User: What chemical problem does this site pose for a nanobody? The target is a NifU N-terminal domain-containing protein from Clostridiaceae.

Target sequence: MATVPEKLAAYAKMENIMPPDAQCTGCVQGDDRLVILGFKTERKLITEIGYLSSDAKLPILHACMNALCELMKGKAVVTAGLPQRNAIAKLLSDNGTLSEADQSFAIMAELALNYAVCDYASRCKE

Starting nanobody: DVQLVESGGGLVQAGGSLRVSCAASGRIYSNYSMGWFRQAPGKEREFVAAIMRIGDITYYADSVKGRFTISRDSAKNTVYLQMNSLKPEDTAVYYCAAFRAGDVGYKDLGGRSAYWGQGTQVTVSS

Here is the predicted structure of the unmutated complex.
Amino acid sequence: MATVPEKLAAYAKMENIMPPDAQCTGCVQGDDRLVILGFKTERKLITEIGYLSSDAKLPILHACMNALCELMKGKAVVTAGLPQRNAIAKLLSDNGTLSEADQSFAIMAELALNYAVCDYASRCKE
Amino acid sequence: DVQLVESGGGLVQAGGSLRVSCAASGRIYSNYSMGWFRQAPGKEREFVAAIMRIGDITYYADSVKGRFTISRDSAKNTVYLQMNSLKPEDTAVYYCAAFRAGDVGYKDLGGRSAYWGQGTQVTVSS
């Protein structure tokens, strides 16, 4: 059974890269970093999802973003609009919680997804 | 549907400089944040630099901070990436991108959430 540091490292190493033709994107702008999440859909299901970031090295950021991408593959867009921060924390911890500092990155990942879902909702009216 | 055109790539010796340009349609330039990404042979696409539509706030990947500068010329609807102190590790195809950010991209502006250019090759010889 993998330890918490091993779980985090495994997710941080994943390569869920934003598709170049992503239909929906969400960008979170911080003081020192930018994260862009994007996804494609077919029949209201997320078929491809990934992200890019200005910060290549911060493991908790990449672990949270990759954990979110793994949770959302194959999911309905309406499910993606629900809060995801606790699901991310469950994947990266034994007790379903992260430190306050680490949880801030789960929240960042959720916000990026939420913006992409809002983008999806806007485009469906077109 | 070509909305972004990169130019200025080429061959340069290590330690040298090169500037790549991205000409955007007026609609894209006015309504999107802009950035540069790169992809080396056998590697995934990675973030290089971005300039945000509002406030001209810039972000850089750690690997290029202090060496690369992103800028824009609104008279020409063009974004530049000035690359100094080039290293063989900077060898890649450089892609211009336009993307929505949370400050504007969640309004009904029409069009796609992201656009990508065709890429321009930058080769740095040792």

Model: The site mixes exposed strand backbone, hydrophobic side chains and charged helix residues, so a binder must cover greasy surface without stranding polar groups. Initially, the nanobody's CDR3 lies against the target's strands and a helix, with help from CDR2 and the framework. All structures and binding effects here are computed, not measured.

Numbering runs sequentially along each chain, without an antibody scheme. Mutations are always in the nanobody, and each variant is compared with the parent, the best design so far.

User: What does Gly102→Phe do in CDR3?

Model: It gives a poorer predicted binder. Glycine only grazes the target's Cys27 and Tyr115, whereas phenylalanine forms a backbone hydrogen bond with the first and rests against the second. The nanobody's Tyr59, however, loses its hydrogen bond to the target's Gly30 backbone. Glycine's flexibility may be worth more than the added contact.

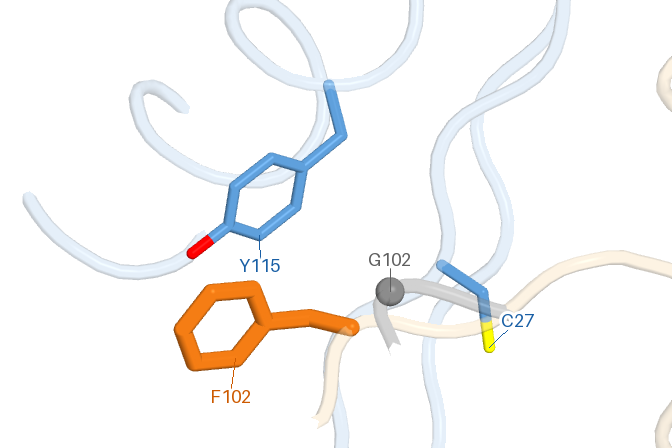
Gly102→Phe near Cys27 and Tyr115, with the old side chain gray, the new one orange and target residues blue. Only one of the repeated predictions is pictured each time, with dashes for its possible hydrogen bonds; the description keeps to bonds found in a majority of the models.

User: And Arg100→Tyr, in the same loop?

Model: This variant scores below the parent. Arginine forms a salt bridge with the target's Asp119, despite lying near the target's positive Arg123. Tyrosine merely brushes the target's Cys27, suggesting that the charge pair outweighs the repulsion.

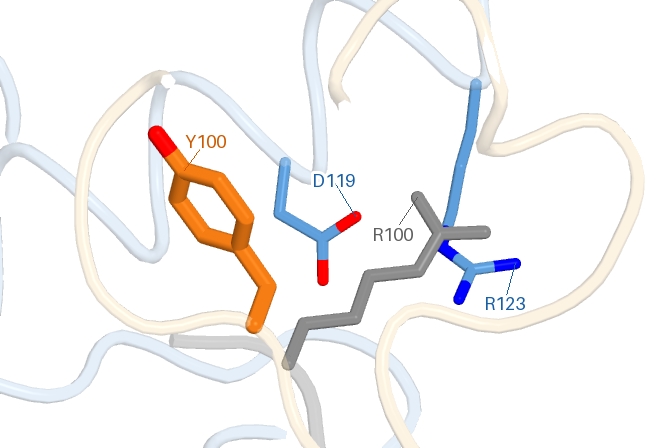
Arg100→Tyr with the target's Asp119 and Arg123.

User: What about Arg53→Trp in CDR2, with Phe99→Pro, Tyr106→Ser and Ser113→Tyr in CDR3?

Model: The combination scores far below the parent, with no reliable placement on the target. In the parent, Phe99 covers the target's Cys27, Leu34 and Ile36, while Ser113 hydrogen-bonds to the target's Asp119 and strand backbone. Losing either could hurt, but no mutation is isolated.

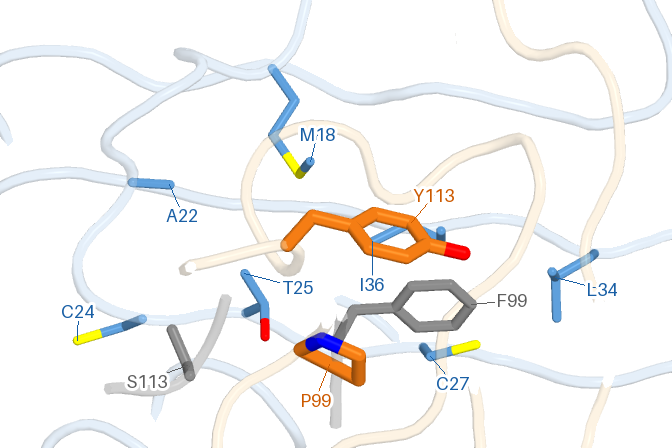
Ser113→Tyr and Phe99→Pro overlaid on the parent's pose, near the target's Thr25, Cys27 and Ile36.

User: How does Arg112→Gln fare in CDR3?

Model: It is a poorer predicted binder. Both side chains lie against the target's Arg123, and the nanobody's Tyr59 again loses its bond to the target's Gly30. These contacts leave the drop largely unexplained.

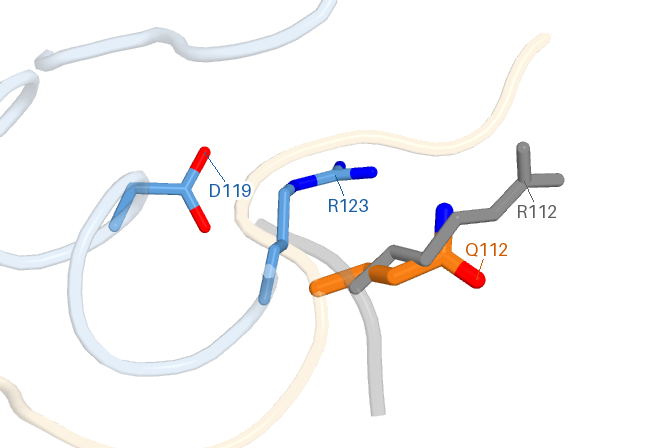
Arg112→Gln near the target's Asp119 and Arg123, with the parent overlaid.

User: Suppose Met52→Phe in CDR2 joins Phe99→Gln, Asp108→Arg and Ser113→Tyr in CDR3?

Model: The result is a much poorer predicted binder, lacking a dependable pose. The parent's Met52 sits against the target's Gln29 and Leu34, and Asp108 has no lasting contact. Positions 99 and 113 again lose their original side chains, but the blame cannot be assigned.

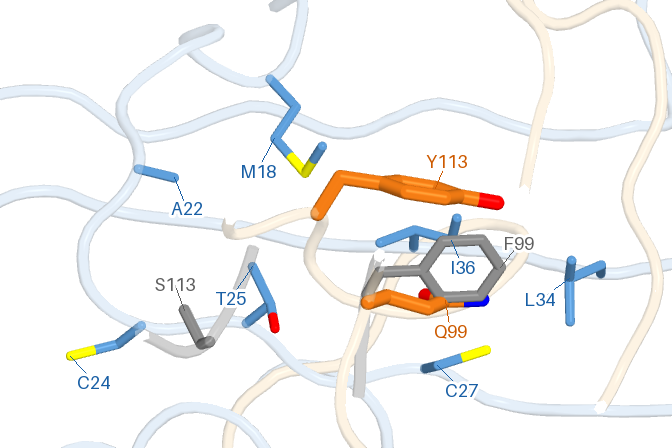
Ser113→Tyr and Phe99→Gln overlaid on the parent's pose, near the target's Thr25, Cys27 and Ile36.

User: What happens with Tyr59→Val in CDR2?

Model: Valine scores below tyrosine. The ring spreads over the target's Gln29, Asp32, Arg33 and Leu34, and tyrosine hydrogen-bonds to Gln29 and the Gly30 backbone. Valine, short and without a hydroxyl, probably cannot reach far enough to replace these contacts.

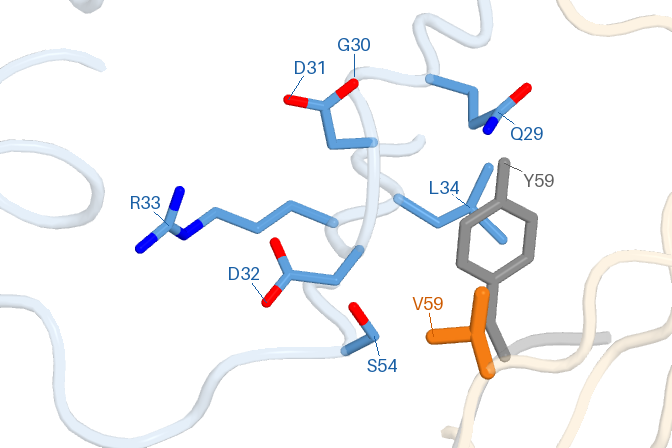
Tyr59→Val beside the target's Gln29 to Leu34.

User: And Asp103→Asn in CDR3?

Model: This is a better predicted binder and becomes the parent. Aspartate has no steady partner, while asparagine lightly touches the target's Tyr115. So faint a contact explains little; removing a negative charge near the helix carrying the target's Asp119 may help.

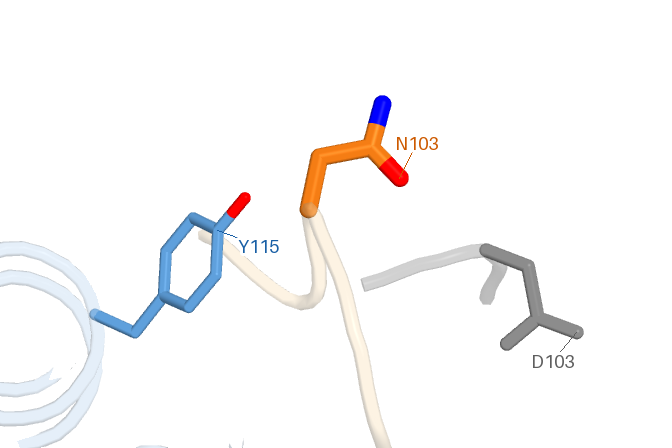
Asp103→Asn beside the target's Tyr115, with the parent overlaid.

User: What does Ala101→Ser do nearby?

Model: It scores far below the parent. Alanine nestles against the target's Cys27, but serine hardly reaches it, and the nanobody's Tyr59 loses its bond to the target's Gly30. In this setting, the hydroxyl may lack a partner to offset its lost water.

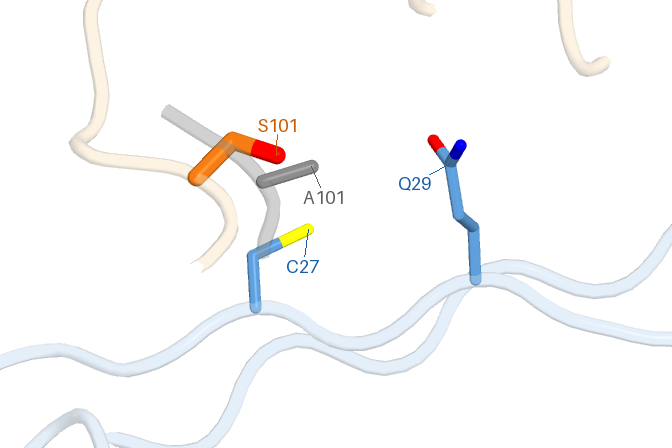
Ala101→Ser near the target's Cys27 and Gln29.

User: What if Ala101→Ser comes with Ser33→Val in CDR1, Arg53→Leu in CDR2 and Leu109→Pro in CDR3?

Model: Together they score above the parent, and all are carried forward. Val33 adds packing against the target's Cys27, and Ser101 now hydrogen-bonds to that cysteine's backbone. Pro109 grazes the target's Arg123, while position 53 still has no steady contact. The nanobody's Phe99 gains contact with the target's Met18 and Leu52, and Arg100 gains a backbone bond to the target's Thr25.

The bond from Tyr59 to the target's Gly30 disappears here too, so it seems dispensable. Serine's effect apparently depends on its neighbours, though no single mutation can take the credit.

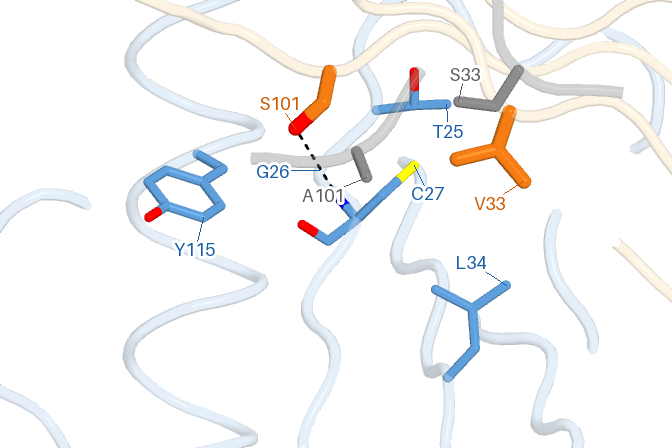
Ala101→Ser and Ser33→Val around the target's Cys27, with the parent overlaid.

User: How about Phe99→Glu on this parent?

Model: Predicted binding is much poorer, and no convincing pose emerges. Phenylalanine lies on the target's Met18, Ile36 and Leu52. Burying a carboxylate among those hydrophobic side chains would probably be costly.

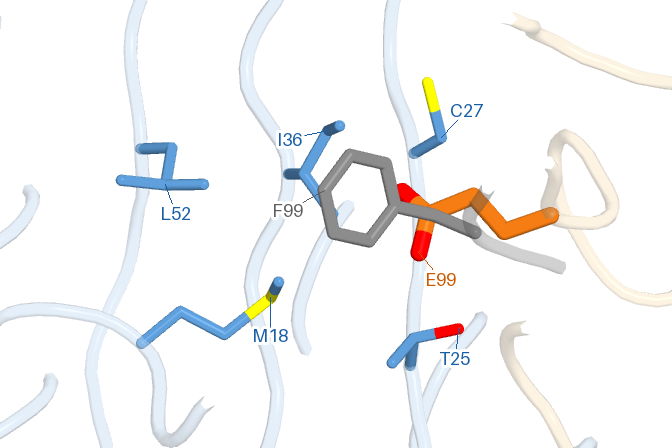
Phe99→Glu by the target's Met18, Ile36 and Leu52.

User: And Ser113→Tyr by itself?

Model: That scores far below the parent. Serine fits against the target's Cys24 and Thr25, bonding to Asp119, Arg123 and the Gln23 backbone. Tyrosine makes hydrogen bonds too, including to the target's Asp119 and Ser122, but the nanobody's Phe99 loses the target's Leu52 and Arg100 loses its bond to the target's Thr25. The ring probably pries the loop from its seat.

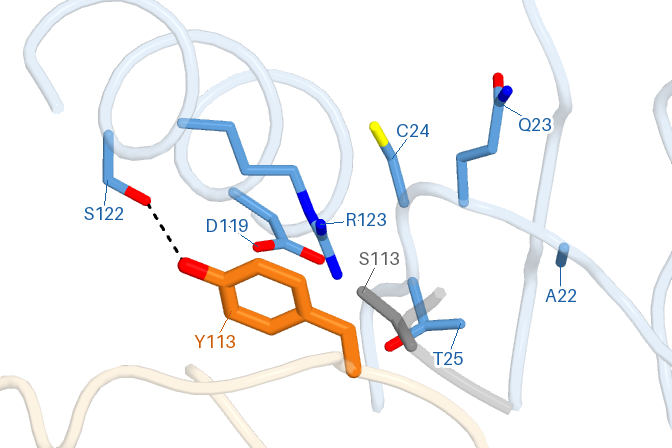
Ser113→Tyr among the target's Cys24, Thr25, Asp119 and Ser122.

User: What comes of Tyr59→Thr, Phe99→Tyr, Tyr106→Asp and Ala114→Leu together?

Model: They make a far poorer predicted binder with no trustworthy pose. Position 59 loses its broad ring and position 99 brings a hydroxyl to a hydrophobic patch, while the parent's Tyr106 and Ala114 only skim the target. The first two are plausible causes, but their effects cannot be separated.

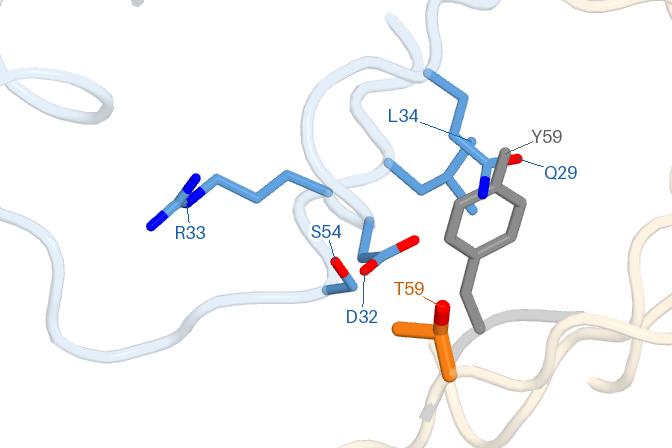
Tyr59→Thr near the target's Gln29, Asp32 and Leu34.

User: What about Asp108→Arg alone?

Model: It scores above the parent and is kept. Aspartate grazes the target's Arg123, and arginine grazes its Cys124. Elsewhere, the nanobody's Ser101 switches to a backbone-to-backbone bond with the target's Cys27, and Ala114 gains one with the target's Ala22. The nanobody's Arg100 no longer crowds the target's Arg123, though Ser113 loses its bond there. The benefit may come indirectly, from how CDR3 settles.

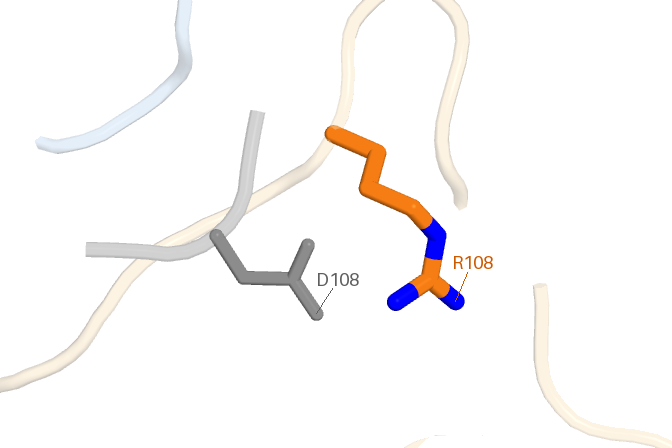
Asp108→Arg, with the parent overlaid and no target residue close enough to draw.

User: Does Phe99→Glu behave differently in this background?

Model: No, it again scores far below the parent, without a reliable pose. The same ring contacts with the target's Met18, Ile36 and Leu52 are at stake, supporting a hydrophobic requirement here.

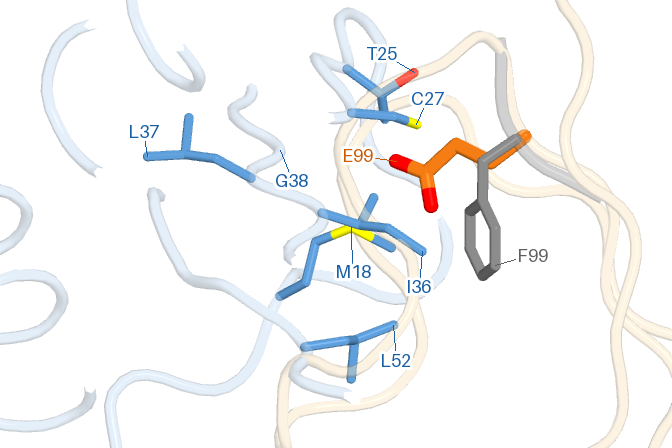
Phe99→Glu overlaid on the parent's pose, near the target's Met18, Ile36 and Leu52.

User: And Pro109→Ala?

Model: Alanine gives a much poorer predicted binder. Proline only brushes the target's Cys124 and Glu126, and alanine has no steady contact. Yet the backbone bonds from the nanobody's Ser101 and Ala114 vanish, suggesting that proline's rigidity holds CDR3 in shape.

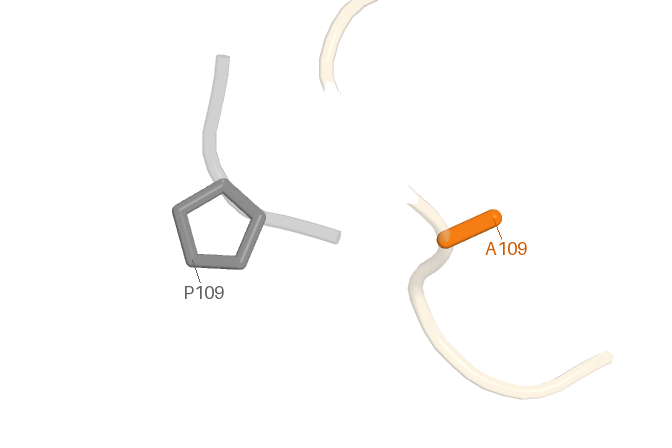
Pro109→Ala, with the parent overlaid and no target residue close enough to draw.

User: What does Ser113→Asp do?

Model: It falls far below the parent, and the pose shifts. Serine hydrogen-bonds to the target's Asp119 and the backbone of Ala22 and Gln23. Aspartate loses these bonds and sets its negative charge beside that of Asp119, so repulsion is a likely cause.

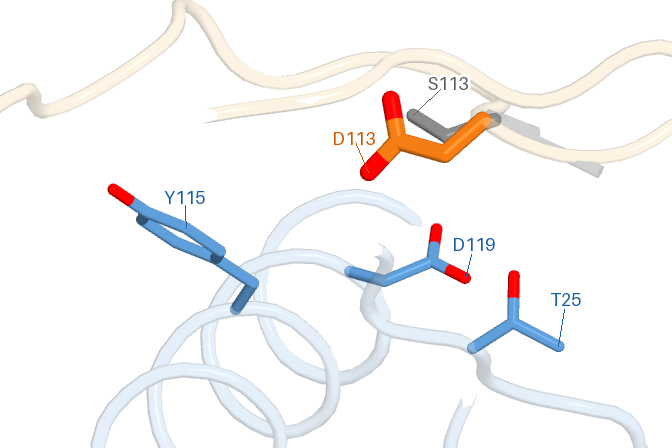
Ser113→Asp near the target's Thr25, Tyr115 and Asp119, with the parent overlaid.

User: How do Val33→Tyr, Asn103→Leu, Arg112→Gly and Ser113→Gly fare together?

Model: This variant is a far poorer predicted binder, and its placement is uncertain. In the parent, Val33, Asn103 and Arg112 rest on the target's Cys27, Tyr115 and Asp21, respectively. Adjacent glycines remove Ser113's hydroxyl and may loosen the loop, although any of the mutations could contribute.

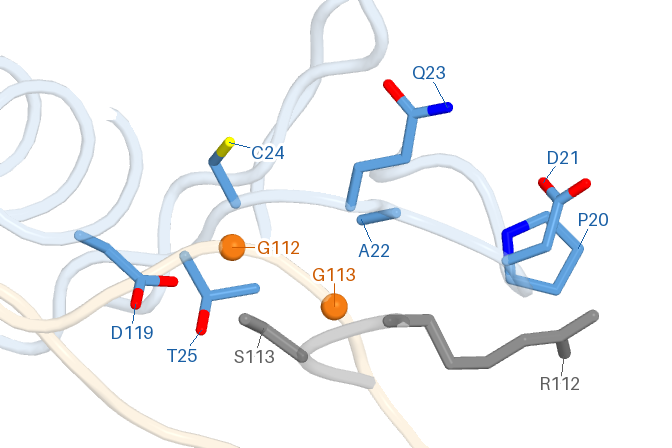
Ser113→Gly and Arg112→Gly overlaid on the parent's pose, near the target's Asp21, Gln23 and Asp119.

User: And Lys107→Ser in CDR3?

Model: It scores far below the parent. Lysine skims the target's Ser122 and Cys124, and serine only the former. The nanobody's Ser113 and Ala114 lose their backbone bonds to the target's Ala22, and Arg112 leaves the target's Asp21. Lysine may support the loop's conformation, though its own contacts do not show how.

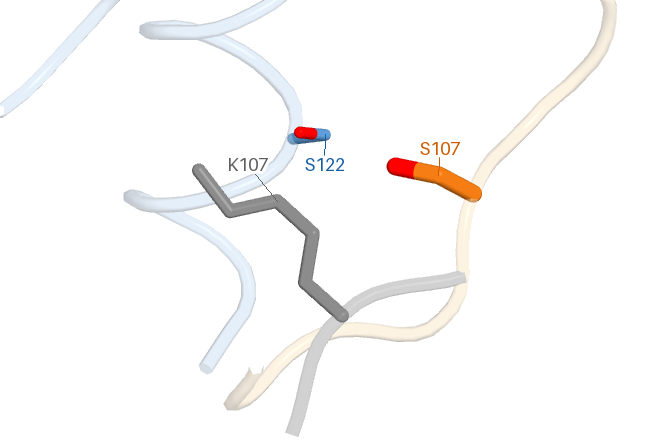
Lys107→Ser near the target's Ser122, with the parent overlaid.

User: Which design is best overall?

Model: The one carrying Ser33→Val, Arg53→Leu, Ala101→Ser, Asp103→Asn, Asp108→Arg and Leu109→Pro. It is a far better predicted binder than the starting nanobody, with a confidently modelled interface.

Final sequence: DVQLVESGGGLVQAGGSLRVSCAASGRIYSNYVMGWFRQAPGKEREFVAAIMLIGDITYYADSVKGRFTISRDSAKNTVYLQMNSLKPEDTAVYYCAAFRSGNVGYKRPGGRSAYWGQGTQVTVSS

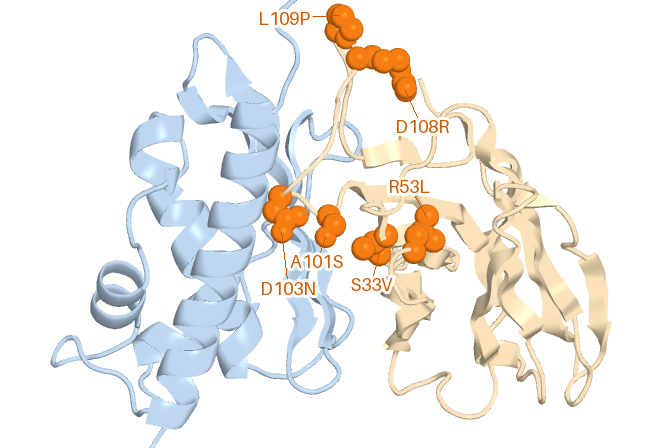
The final complex, with the target pale blue, the nanobody pale orange and changed side chains as orange spheres.

User: So what does this target want from a binder?

Model: The predictions favor a CDR3 shaped to pair its backbone with the target's Ala22, Thr25 and Cys27. They favor hydrophobic Phe99 over the target's Met18, Ile36 and Leu52, with positive Arg100 and small, polar Ser113 both engaging the target's Asp119. Outside CDR3, Tyr59 supplies a long, hydrogen-bonding aromatic for the target's Gln29 to Leu34, and framework Phe37, Phe47 and Trp116 add packing, though these three are untested.

Around these, the predictions favor flexible Gly102, neutral Asn103, Arg112, and a Lys107, Arg108, Pro109 stretch that seems to act through loop shape. Ser101 is favored only in the company of Val33, Leu53 and Pro109. They disfavor a negative charge at 99, a bulky or acidic residue at 113, shortening Tyr59 and giving up the salt bridge at 100.